The surface this binder covers is built mostly from strands and loops, with hydrophobic side chains, exposed backbone and a few acidic groups. It belongs to an RHS repeat protein from Betaproteobacteria, and the binder is a nanobody.

Target sequence: MTTHAPATLRHFVTYTGVSLPLRLTTPLEASDLQNRITFYRAYYNAQDQLTDVEKVVYGEIESSHHYLYHANGTLQQARIVVVADEETTLMTFAEDGTLLSTETIA

Starting nanobody: EVQLVESGGGLVQPGGSLTLSCAASGFTEDPLQEAWYRQAPGKKRELVAGIRHDGSIHYMDSVKGRFTISRDNAKNSVYLQMNSLRAEDTAVYYCARLVLDRDTSRYYMHWGQGTLVTVSS

Structure prediction before any mutation:
């Protein structure tokens, strides 16, 4: 059970690949954010697992991902919010990484 | 325009076999997952079998040993070989692709129109 407060907050320029959780890349220091239009804000738990990602554009969250993990450390669930679409997608995964289901919640 | 077209459904007796095919066209990104789902009347759509981006395969428990999923990258097609069919396998079968839209950072499940499989004596 991952009930601990987030252990770290990191910032990134972008992500690579097609996988979930997002593979964030090109780290940014906090001082780099003041003049940057777009960046990713990432929260990690005490086990160094990525739990939340926020895409920030002009100081506003444009989309976010929330991740839950199986006991074996693989992704169990991704909740994806895209603000402009007023849409939440819930994705559920088996322990082997296979997507089992998706559900769109308005 | 992206498109998934299923074929191969039909009426078959218990113990019989069918091969389902799914032809994909118009996709510009590799899928994270290619899969077959099914939906029986009054039930939720459920995963039957999937092939992940790395080539690994997953089957739902009730079809293990009877169904085989395969992929032909040259034909951009995915297949489901269904053997030892049972009445409980009766459903509309859907081909699906899980794809990342990099412009919006969203993941989309693309669906075919479905092909009906009826297992009845």
């Amino acid at each position: 059970m991952t009930t601990h407060a987030p252990a770290t907050l990191r910032h990134f320029v972008t992500y690579t690949g097609v996988s979930l959780p997002l593979r964030l890349t090109t780290p940014l220091e906090a001082s780099d954010l003041q003049n940057r239009i777009t960046f990713y804000r990432a929260y990690y738990n005490a086990q160094d697992q990525l739990t939340d990602v926020e895409k920030v554009v002009y100081g506003e969250i444009e989309s976010s991902h929330h991740y839950l993990y199986h006991a074996n450390g693989t992704l169990q669930q991704a909740r994806i919010v895209v603000v402009a679409d007023e849409e939440t997608t819930l994705m559920t995964f088996a322990e082997d990484g296979t997507l089992l289901s998706t559900e769109t919640i308005a | 325009e992206v498109q998934l077209v299923e074929s191969g459904g039909g009426l078959v007796q218990p113990g019989g076999s069918l091969t389902l095919s799914c032809a994909a066209s118009g996709f510009t990104e590799d899928p994270l997952q290619e899969a077959w789902y099914r939906q029986a009347p009054g039930k939720k759509r459920e995963l039957v079998a999937g092939i992940r981006h790395d080539g690994s395969i997953h089957y739902m428990d009730s079809v293990k040993g009877r169904f085989t999923i395969s992929r032909d990258n040259a034909k951009n097609s995915v297949y489901l070989q269904m053997n030892s069919l049972r009445a409980e396998d009766t459903a509309v079968y859907y081909c699906a692709r899980l794809v990342l839209d990099r412009d919006t950072s969203r993941y989309y499940m693309h669906w075919g129109q479905g092909t009906l499989v009826t297992v009845s004596s």

All structures and binding effects here are computed, and experiments would be needed to confirm them. Numbering is sequential along each chain. Each variant mutates the reference, the best nanobody so far, which stays in place unless a replacement is stated.

## Variant 1

Binder Gln33, in CDR1, touches target Leu99 and hydrogen-bonds to its backbone. Binder Arg52, in CDR2, forms a salt bridge with target Asp96 and a hydrogen bond with Thr98. Would Gln33→Asn + Arg52→Tyr bind more weakly than the reference, or more strongly?

Prediction: Much more weakly, most likely. No reliable bound arrangement emerges. Asparagine may fall short of the backbone, and tyrosine cannot form a salt bridge.

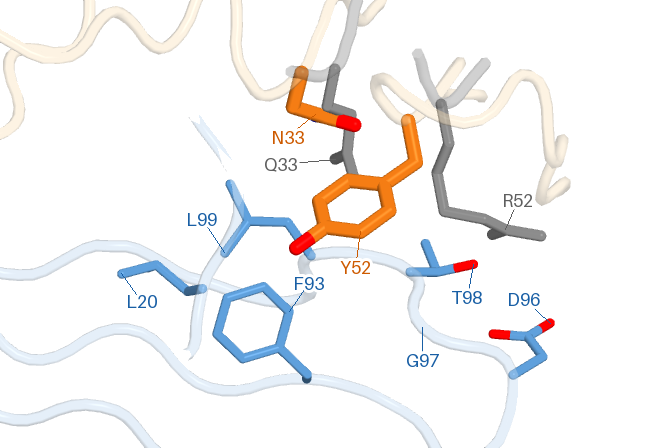
Arg52→Tyr and Gln33→Asn, with old side chains gray, new ones orange, and target residues, including Asp96 and Leu99, blue. Each close-up shows one of several predicted models, with close polar atoms joined by dashes; the text counts only contacts that most of the models share.

## Variant 2

Binder Arg52 pairs with target Asp96, while binder Arg102, in CDR3, hydrogen-bonds to the backbone of target Gly17. What would Arg52→Tyr + Arg102→Glu do to target engagement?

Prediction: Probably much weaker engagement. The binder cannot be placed with confidence. Losing positive charge at both sites may be costly against this acidic target.

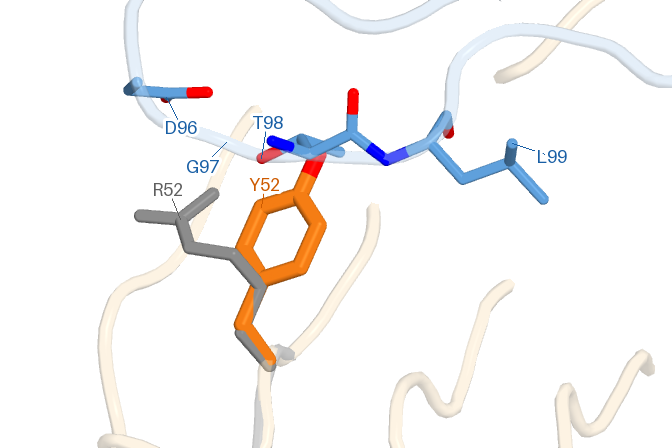
Arg52→Tyr, overlaid on the reference pose, near target Asp96 and Thr98.

## Variant 3

Binder Gln33 meets target Leu99. In CDR3, binder Tyr107 lies against target Val18, Leu20, Ile80 and Met91, hydrogen-bonding to the backbone of Val18 and Ser19. After Gln33→Tyr + Tyr107→Met, does the binder attach better?

Prediction: No, it attaches far less well. Its position is uncertain. Methionine keeps hydrophobic character but lacks tyrosine's hydroxyl, a plausible cost, although position 33 may also contribute.

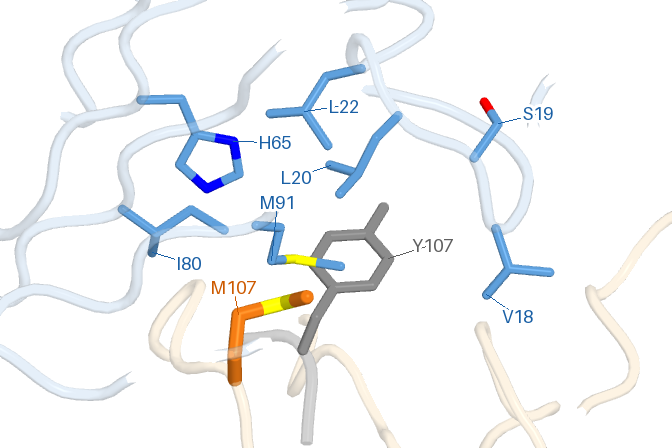
Tyr107→Met near target Val18, Ser19, Leu20 and Met91.

## Variant 4

Binder His58, in CDR2, hydrogen-bonds to target Asp96 and touches Thr98. Binder Met109, in CDR3, rests on target Leu99. Does His58→Trp + Met109→Asp retain less affinity than the reference?

Prediction: Yes, far less. No dependable complex is modelled. Tryptophan may crowd its site, and aspartate would put a charge beside a hydrophobic side chain.

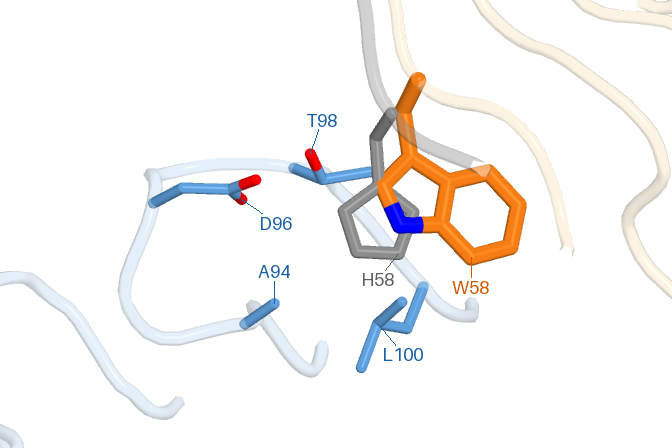
His58→Trp near target Asp96 and Thr98.

## Variant 5

Binder Arg106, in CDR3, touches target Val82 and forms salt bridges with Asp85 and Glu87. Binder Tyr107 bonds to the target backbone at Val18 and Ser19. Would you call Arg106→His + Tyr107→Arg a stronger or weaker binder?

Prediction: Stronger, and it becomes the reference. His106 keeps target Val82 without the salt bridges. Arg107 bonds to target Val18's backbone and touches Leu20 and Met91, partly imitating tyrosine. Binder Tyr37 and Arg102 also lose hydrogen bonds, so the contacts do not explain the gain.

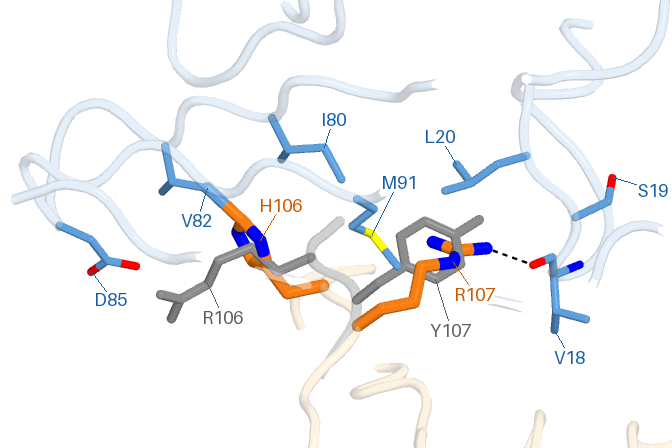
Tyr107→Arg and Arg106→His near target Val18, Val82, Asp85 and Met91.

## Variant 6

Binder Gln33 and Arg107 bond to the target backbone at Leu99 and Val18, respectively. Would Gln33→Tyr + Arg107→Gly bind more weakly than the reference, or more strongly?

Prediction: Much more weakly, most likely. The binding geometry is unresolved. Glycine offers no side chain to reach the target and may also loosen CDR3, though its effect cannot be separated from tyrosine's.

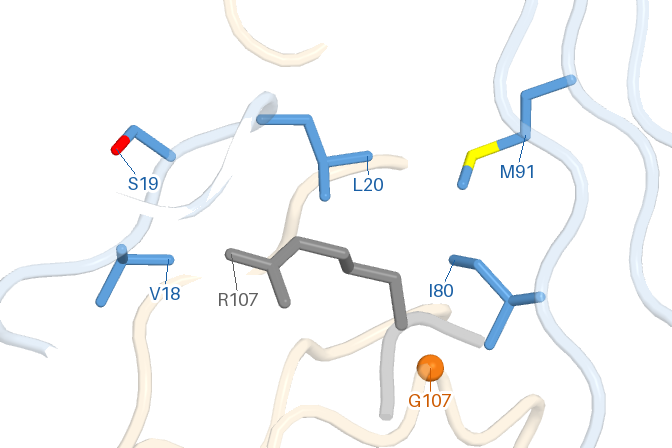
Arg107→Gly near target Val18, Leu20 and Met91.

## Variant 7

Binder Ser105, in CDR3, touches and hydrogen-bonds to target Tyr15, while binder His106 contacts target Val82. What would Ser105→Met + His106→Ala mean for target engagement?

Prediction: Probably much stronger engagement, making this the reference. Met105 settles among target Tyr15, Leu22, Tyr40, Val53, Lys55, Ser63, Ser64 and His65, and its backbone bonds to His65. Ala106 only grazes the target. Binder His53 gains contact with target Val18, and binder Tyr37 and Arg102 gain hydrogen bonds. Methionine plausibly fills a pocket that serine cannot, though the smaller alanine may help it get there.

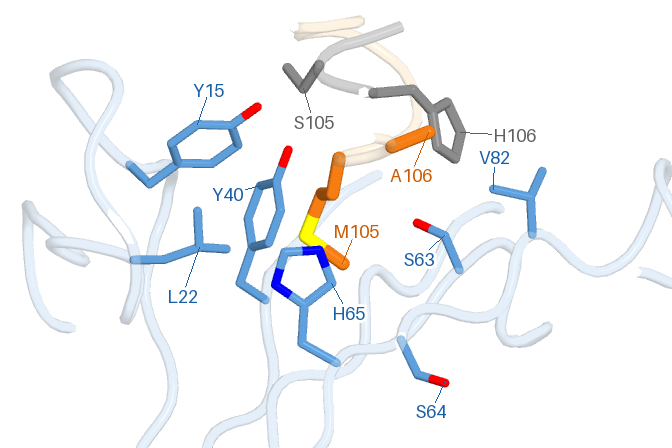
Ser105→Met and His106→Ala near target Tyr15, Tyr40, His65 and Val82.

## Variant 8

Binder Gln33 still bonds to target Leu99. Binder Arg52 now bonds to target Asp96's backbone and touches Gly97 and Thr98. After Gln33→Tyr + Arg52→Leu, does the binder attach better?

Prediction: No, far less well. Tyr33 touches target Leu99 without the hydrogen bond, and Leu52 makes no lasting contact. The binder's framework Tyr37 also loses its bonds to target Leu99 and Leu100, suggesting that the grip along this strand depends on polar groups working together.

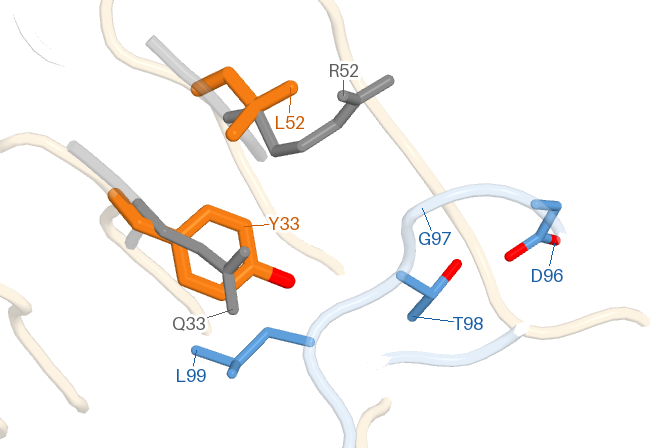
Arg52→Leu and Gln33→Tyr near target Asp96 through Leu99.

## Variant 9

Binder Arg102 hydrogen-bonds to the backbone of target Tyr15 and Gly17, while binder Tyr108, in CDR3, brushes target Asp85. Does Arg102→Met + Tyr108→Trp retain less affinity than the reference?

Prediction: Yes, much less. Met102 touches target Tyr15 without hydrogen bonds, Trp108 finds no steady partner, and binder Arg107 loses its bond to target Val18. These losses apparently outweigh binder Arg52's regained salt bridge.

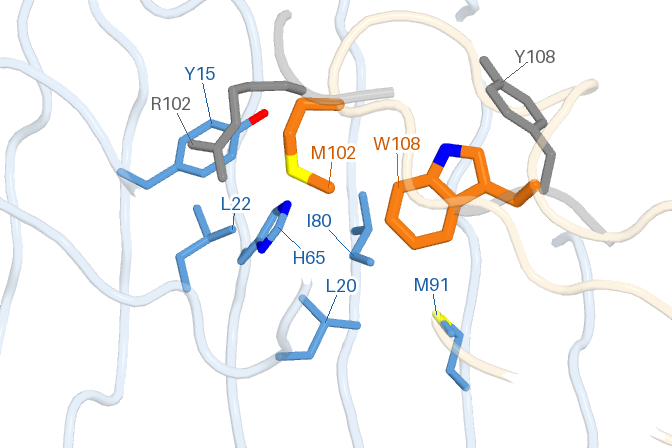
Arg102→Met and Tyr108→Trp near target Tyr15, Leu20 and Met91, with the reference overlaid on the new pose.

## Variant 10

In CDR3, binder Asp101 skims target Tyr15, and binder Ala106 skims target Ile80 and Val82. Would Asp101→Met + Ala106→Ile make a stronger or weaker binder?

Prediction: Much weaker. Ile106 rests against target Val82, but Met101 has no stable contact, and binder Arg102 loses packing and a hydrogen bond with target Tyr15. Residues with little direct contact may still shape the loop.

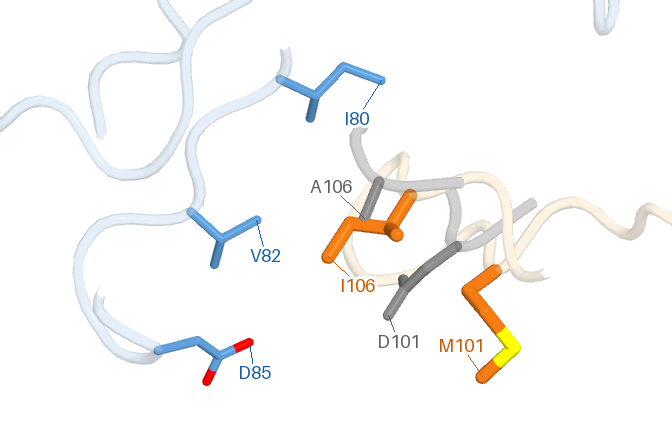
Ala106→Ile and Asp101→Met, with target Ile80, Val82 and Asp85.

## Variant 11

Binder Leu32, in CDR1, touches target Val18, and binder Arg102 bonds to the same target loop. Would Leu32→Phe + Arg102→Leu bind more weakly, or more strongly?

Prediction: Much more weakly, most likely. No trustworthy pose results. Phenylalanine may be too bulky, and leucine's side chain cannot donate arginine's hydrogen bonds.

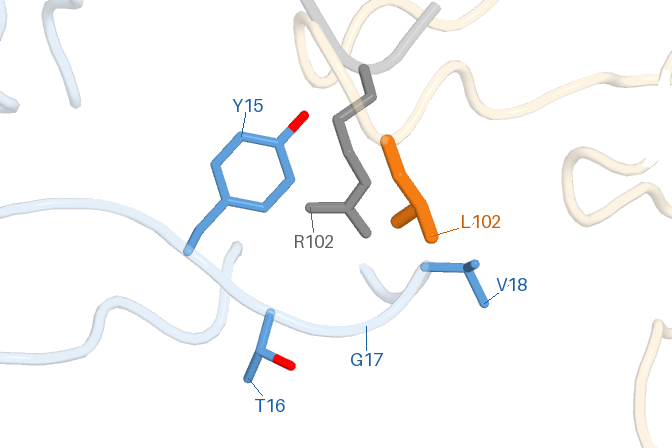
Arg102→Leu, overlaid on the reference pose, near target Tyr15 through Val18.

## Variant 12

Binder Arg52 contacts target Asp96, Gly97 and Thr98, while binder Asp101 just reaches target Tyr15. How would Arg52→Lys + Asp101→Leu affect engagement?

Prediction: Probably much weaker engagement. Lys52 keeps the bond to target Asp96's backbone and the Gly97 contact but loses Thr98. Leu101 still grazes target Tyr15. Such small changes leave the drop unexplained, although aspartate may support CDR3's shape.

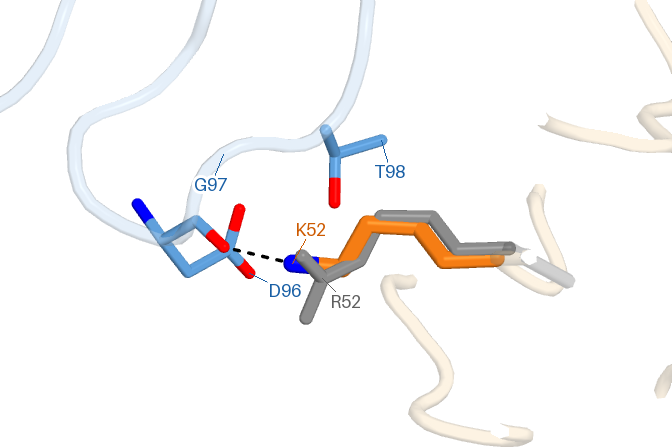
Arg52→Lys near target Asp96, Gly97 and Thr98.

## Variant 13

Binder Gln33 hydrogen-bonds to target Leu99, and binder His58 to target Asp96. After Gln33→Trp + His58→Arg, does the binder attach better?

Prediction: No, less well. Arg58 forms a salt bridge with target Asp96 and bonds to Thr98, but Trp33 merely touches target Leu99. Binder Tyr37 and Arg52 also lose bonds to the target backbone, which the new charge pair seemingly cannot offset.

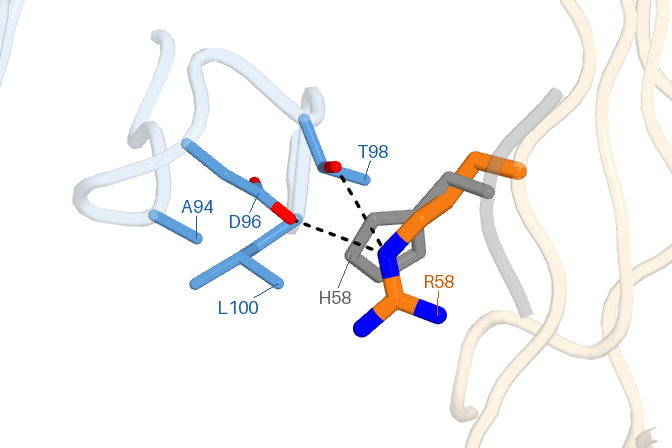
His58→Arg near target Asp96 and Thr98.

## Variant 14

Binder Arg102 bonds to target Tyr15 and Gly17, and binder Met105 occupies the pocket beside target Tyr40. Does Arg102→Phe + Met105→Asn retain less affinity than the reference?

Prediction: Yes, far less. The binder finds no convincing placement. Phenylalanine lacks side-chain hydrogen-bond donors, and asparagine is probably too short and polar for the pocket.

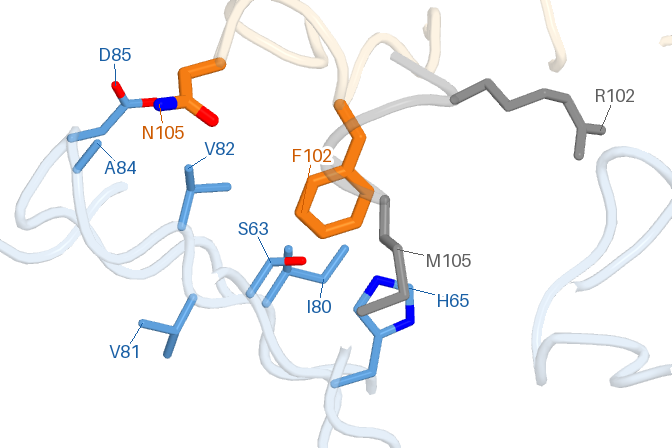
Met105→Asn and Arg102→Phe, overlaid on the reference pose, with target Ser63, His65 and Val82.

## Variant 15

Binder His53, in CDR2, and Leu100, in CDR3, both touch target Val18. Would you call His53→Asp + Leu100→Trp a stronger or weaker binder?

Prediction: Much weaker. Trp100 spreads over target Tyr15, Val18, Leu20 and Leu22, but Asp53 disengages, and binder Leu98 and Arg102 lose packing. The large ring may displace its neighbours, while aspartate probably suits valine poorly.

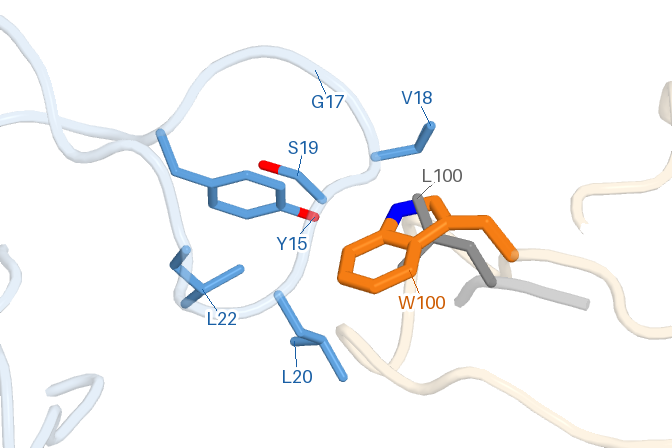
Leu100→Trp near target Tyr15, Val18, Leu20 and Leu22.

## Variant 16

Binder His58 bonds to target Asp96, and binder Arg102 to target Tyr15 and Gly17. Would His58→Ser + Arg102→Lys bind more weakly, or more strongly?

Prediction: Much more weakly, most likely. Ser58 only brushes target Thr98, and Lys102 keeps just its own backbone's bond to target Tyr15. Binder Gln33 and Tyr37 lose hydrogen bonds too. Serine may be too short, and lysine's charge seems no substitute for arginine's branched donor group here.

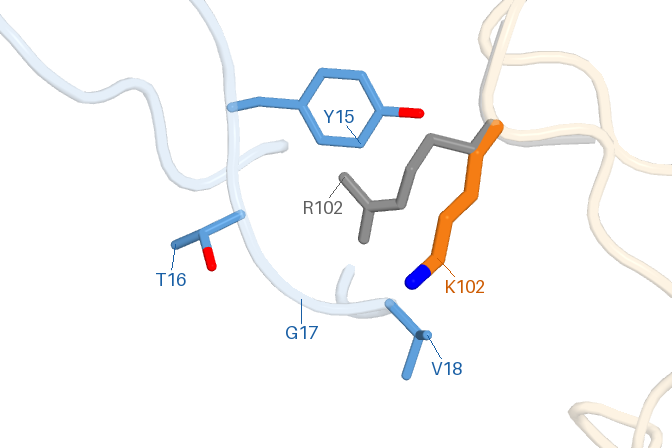
Arg102→Lys near target Tyr15 and Gly17.

## Variant 17

Binder Arg52 contacts target Asp96 through Thr98. Binder Arg107 now bonds to the backbone of target Val18 and Ser19 and touches Leu20, Ile80 and Met91. What would Arg52→Lys + Arg107→Tyr do to engagement?

Prediction: Probably stronger engagement, and this becomes the reference. Lys52 behaves as in variant 12. Tyr107, the starting residue, keeps arginine's contacts and adds packing against target Val18, although binder Tyr37 loses some contacts. The ring may suit this hydrophobic patch better, but neither mutation is tested alone.

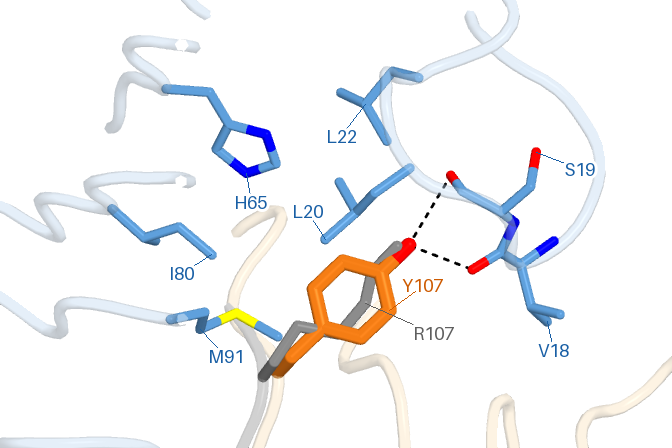
Arg107→Tyr near target Val18, Ser19, Leu20 and Met91.

## Variant 18

Binder His53 and Tyr107 both touch target Val18, and the tyrosine also bonds to that loop's backbone. After His53→Met + Tyr107→Gln, does the binder attach better?

Prediction: No, far less well. Met53 preserves the contact with target Val18. Gln107 retains only target Leu20 and Met91, so its lost hydrogen bonds and packing are the likelier cause.

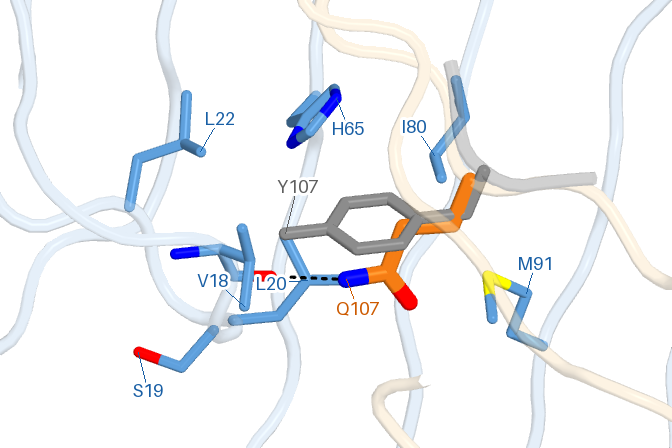
Tyr107→Gln near target Val18, Leu20, Ile80 and Met91.

## Variant 19

Binder Arg102 bonds to the target backbone at Tyr15 and Gly17, and binder Tyr107 does so at Val18 and Ser19. Does Arg102→Leu + Tyr107→His retain less affinity than the reference?

Prediction: Yes, much less. Leu102 still meets target Tyr15, and His107 touches target Leu20, Ile80 and Met91, but neither bonds to the target backbone. Packing alone appears insufficient.

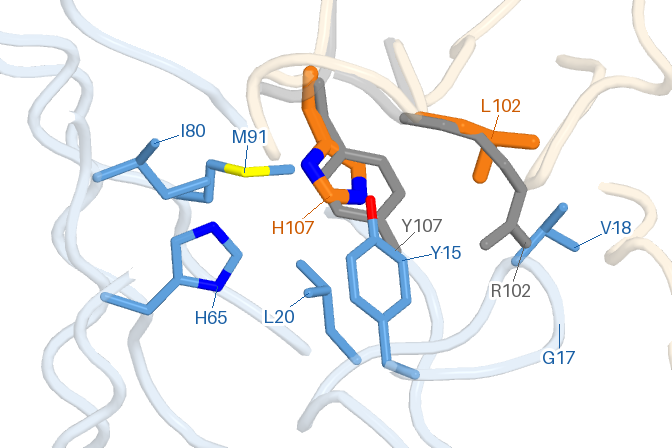
Tyr107→His and Arg102→Leu near target Tyr15, Gly17, Val18 and Met91.

## What this target wants

Variant 17 is the best design overall, predicted to bind far better than the start through a confidently modelled interface. Its net changes are Arg52→Lys + Ser105→Met + Arg106→Ala.

Final nanobody: EVQLVESGGGLVQPGGSLTLSCAASGFTEDPLQEAWYRQAPGKKRELVAGIKHDGSIHYMDSVKGRFTISRDNAKNSVYLQMNSLRAEDTAVYYCARLVLDRDTMAYYMHWGQGTLVTVSS

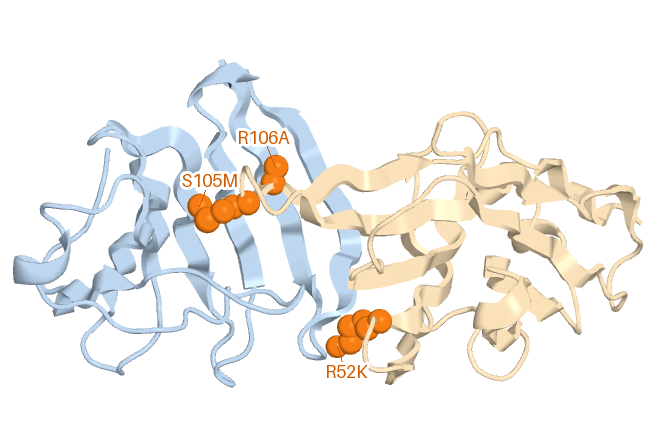
The final complex, with the target pale blue, the binder pale orange and side chains that differ from the start as orange spheres.

Because the mutations come in pairs, individual preferences are inferences. In CDR3, the predictions favor a long hydrophobic Met105 in the pocket around target Tyr15, Tyr40 and His65, with a small Ala106 beside it. They also favor side chains that hydrogen-bond to the target backbone from Tyr15 to Ser19: arginine at binder position 102 and tyrosine at 107, where arginine is also workable.

Along target Asp96 to Leu100, the predictions favor the binder's polar Gln33, Tyr37 and His58, with lysine or arginine at 52. Binder Leu32, Leu98, Leu100 and Met109 supply hydrophobic support.

The predictions disfavor bulky aromatics at binder positions 32, 33 and 100, acidic residues facing hydrophobic patches, and hydrophobic replacements for binder Asp101. Above all, they favor filling the pocket while keeping the hydrogen bonds to the target's exposed backbone.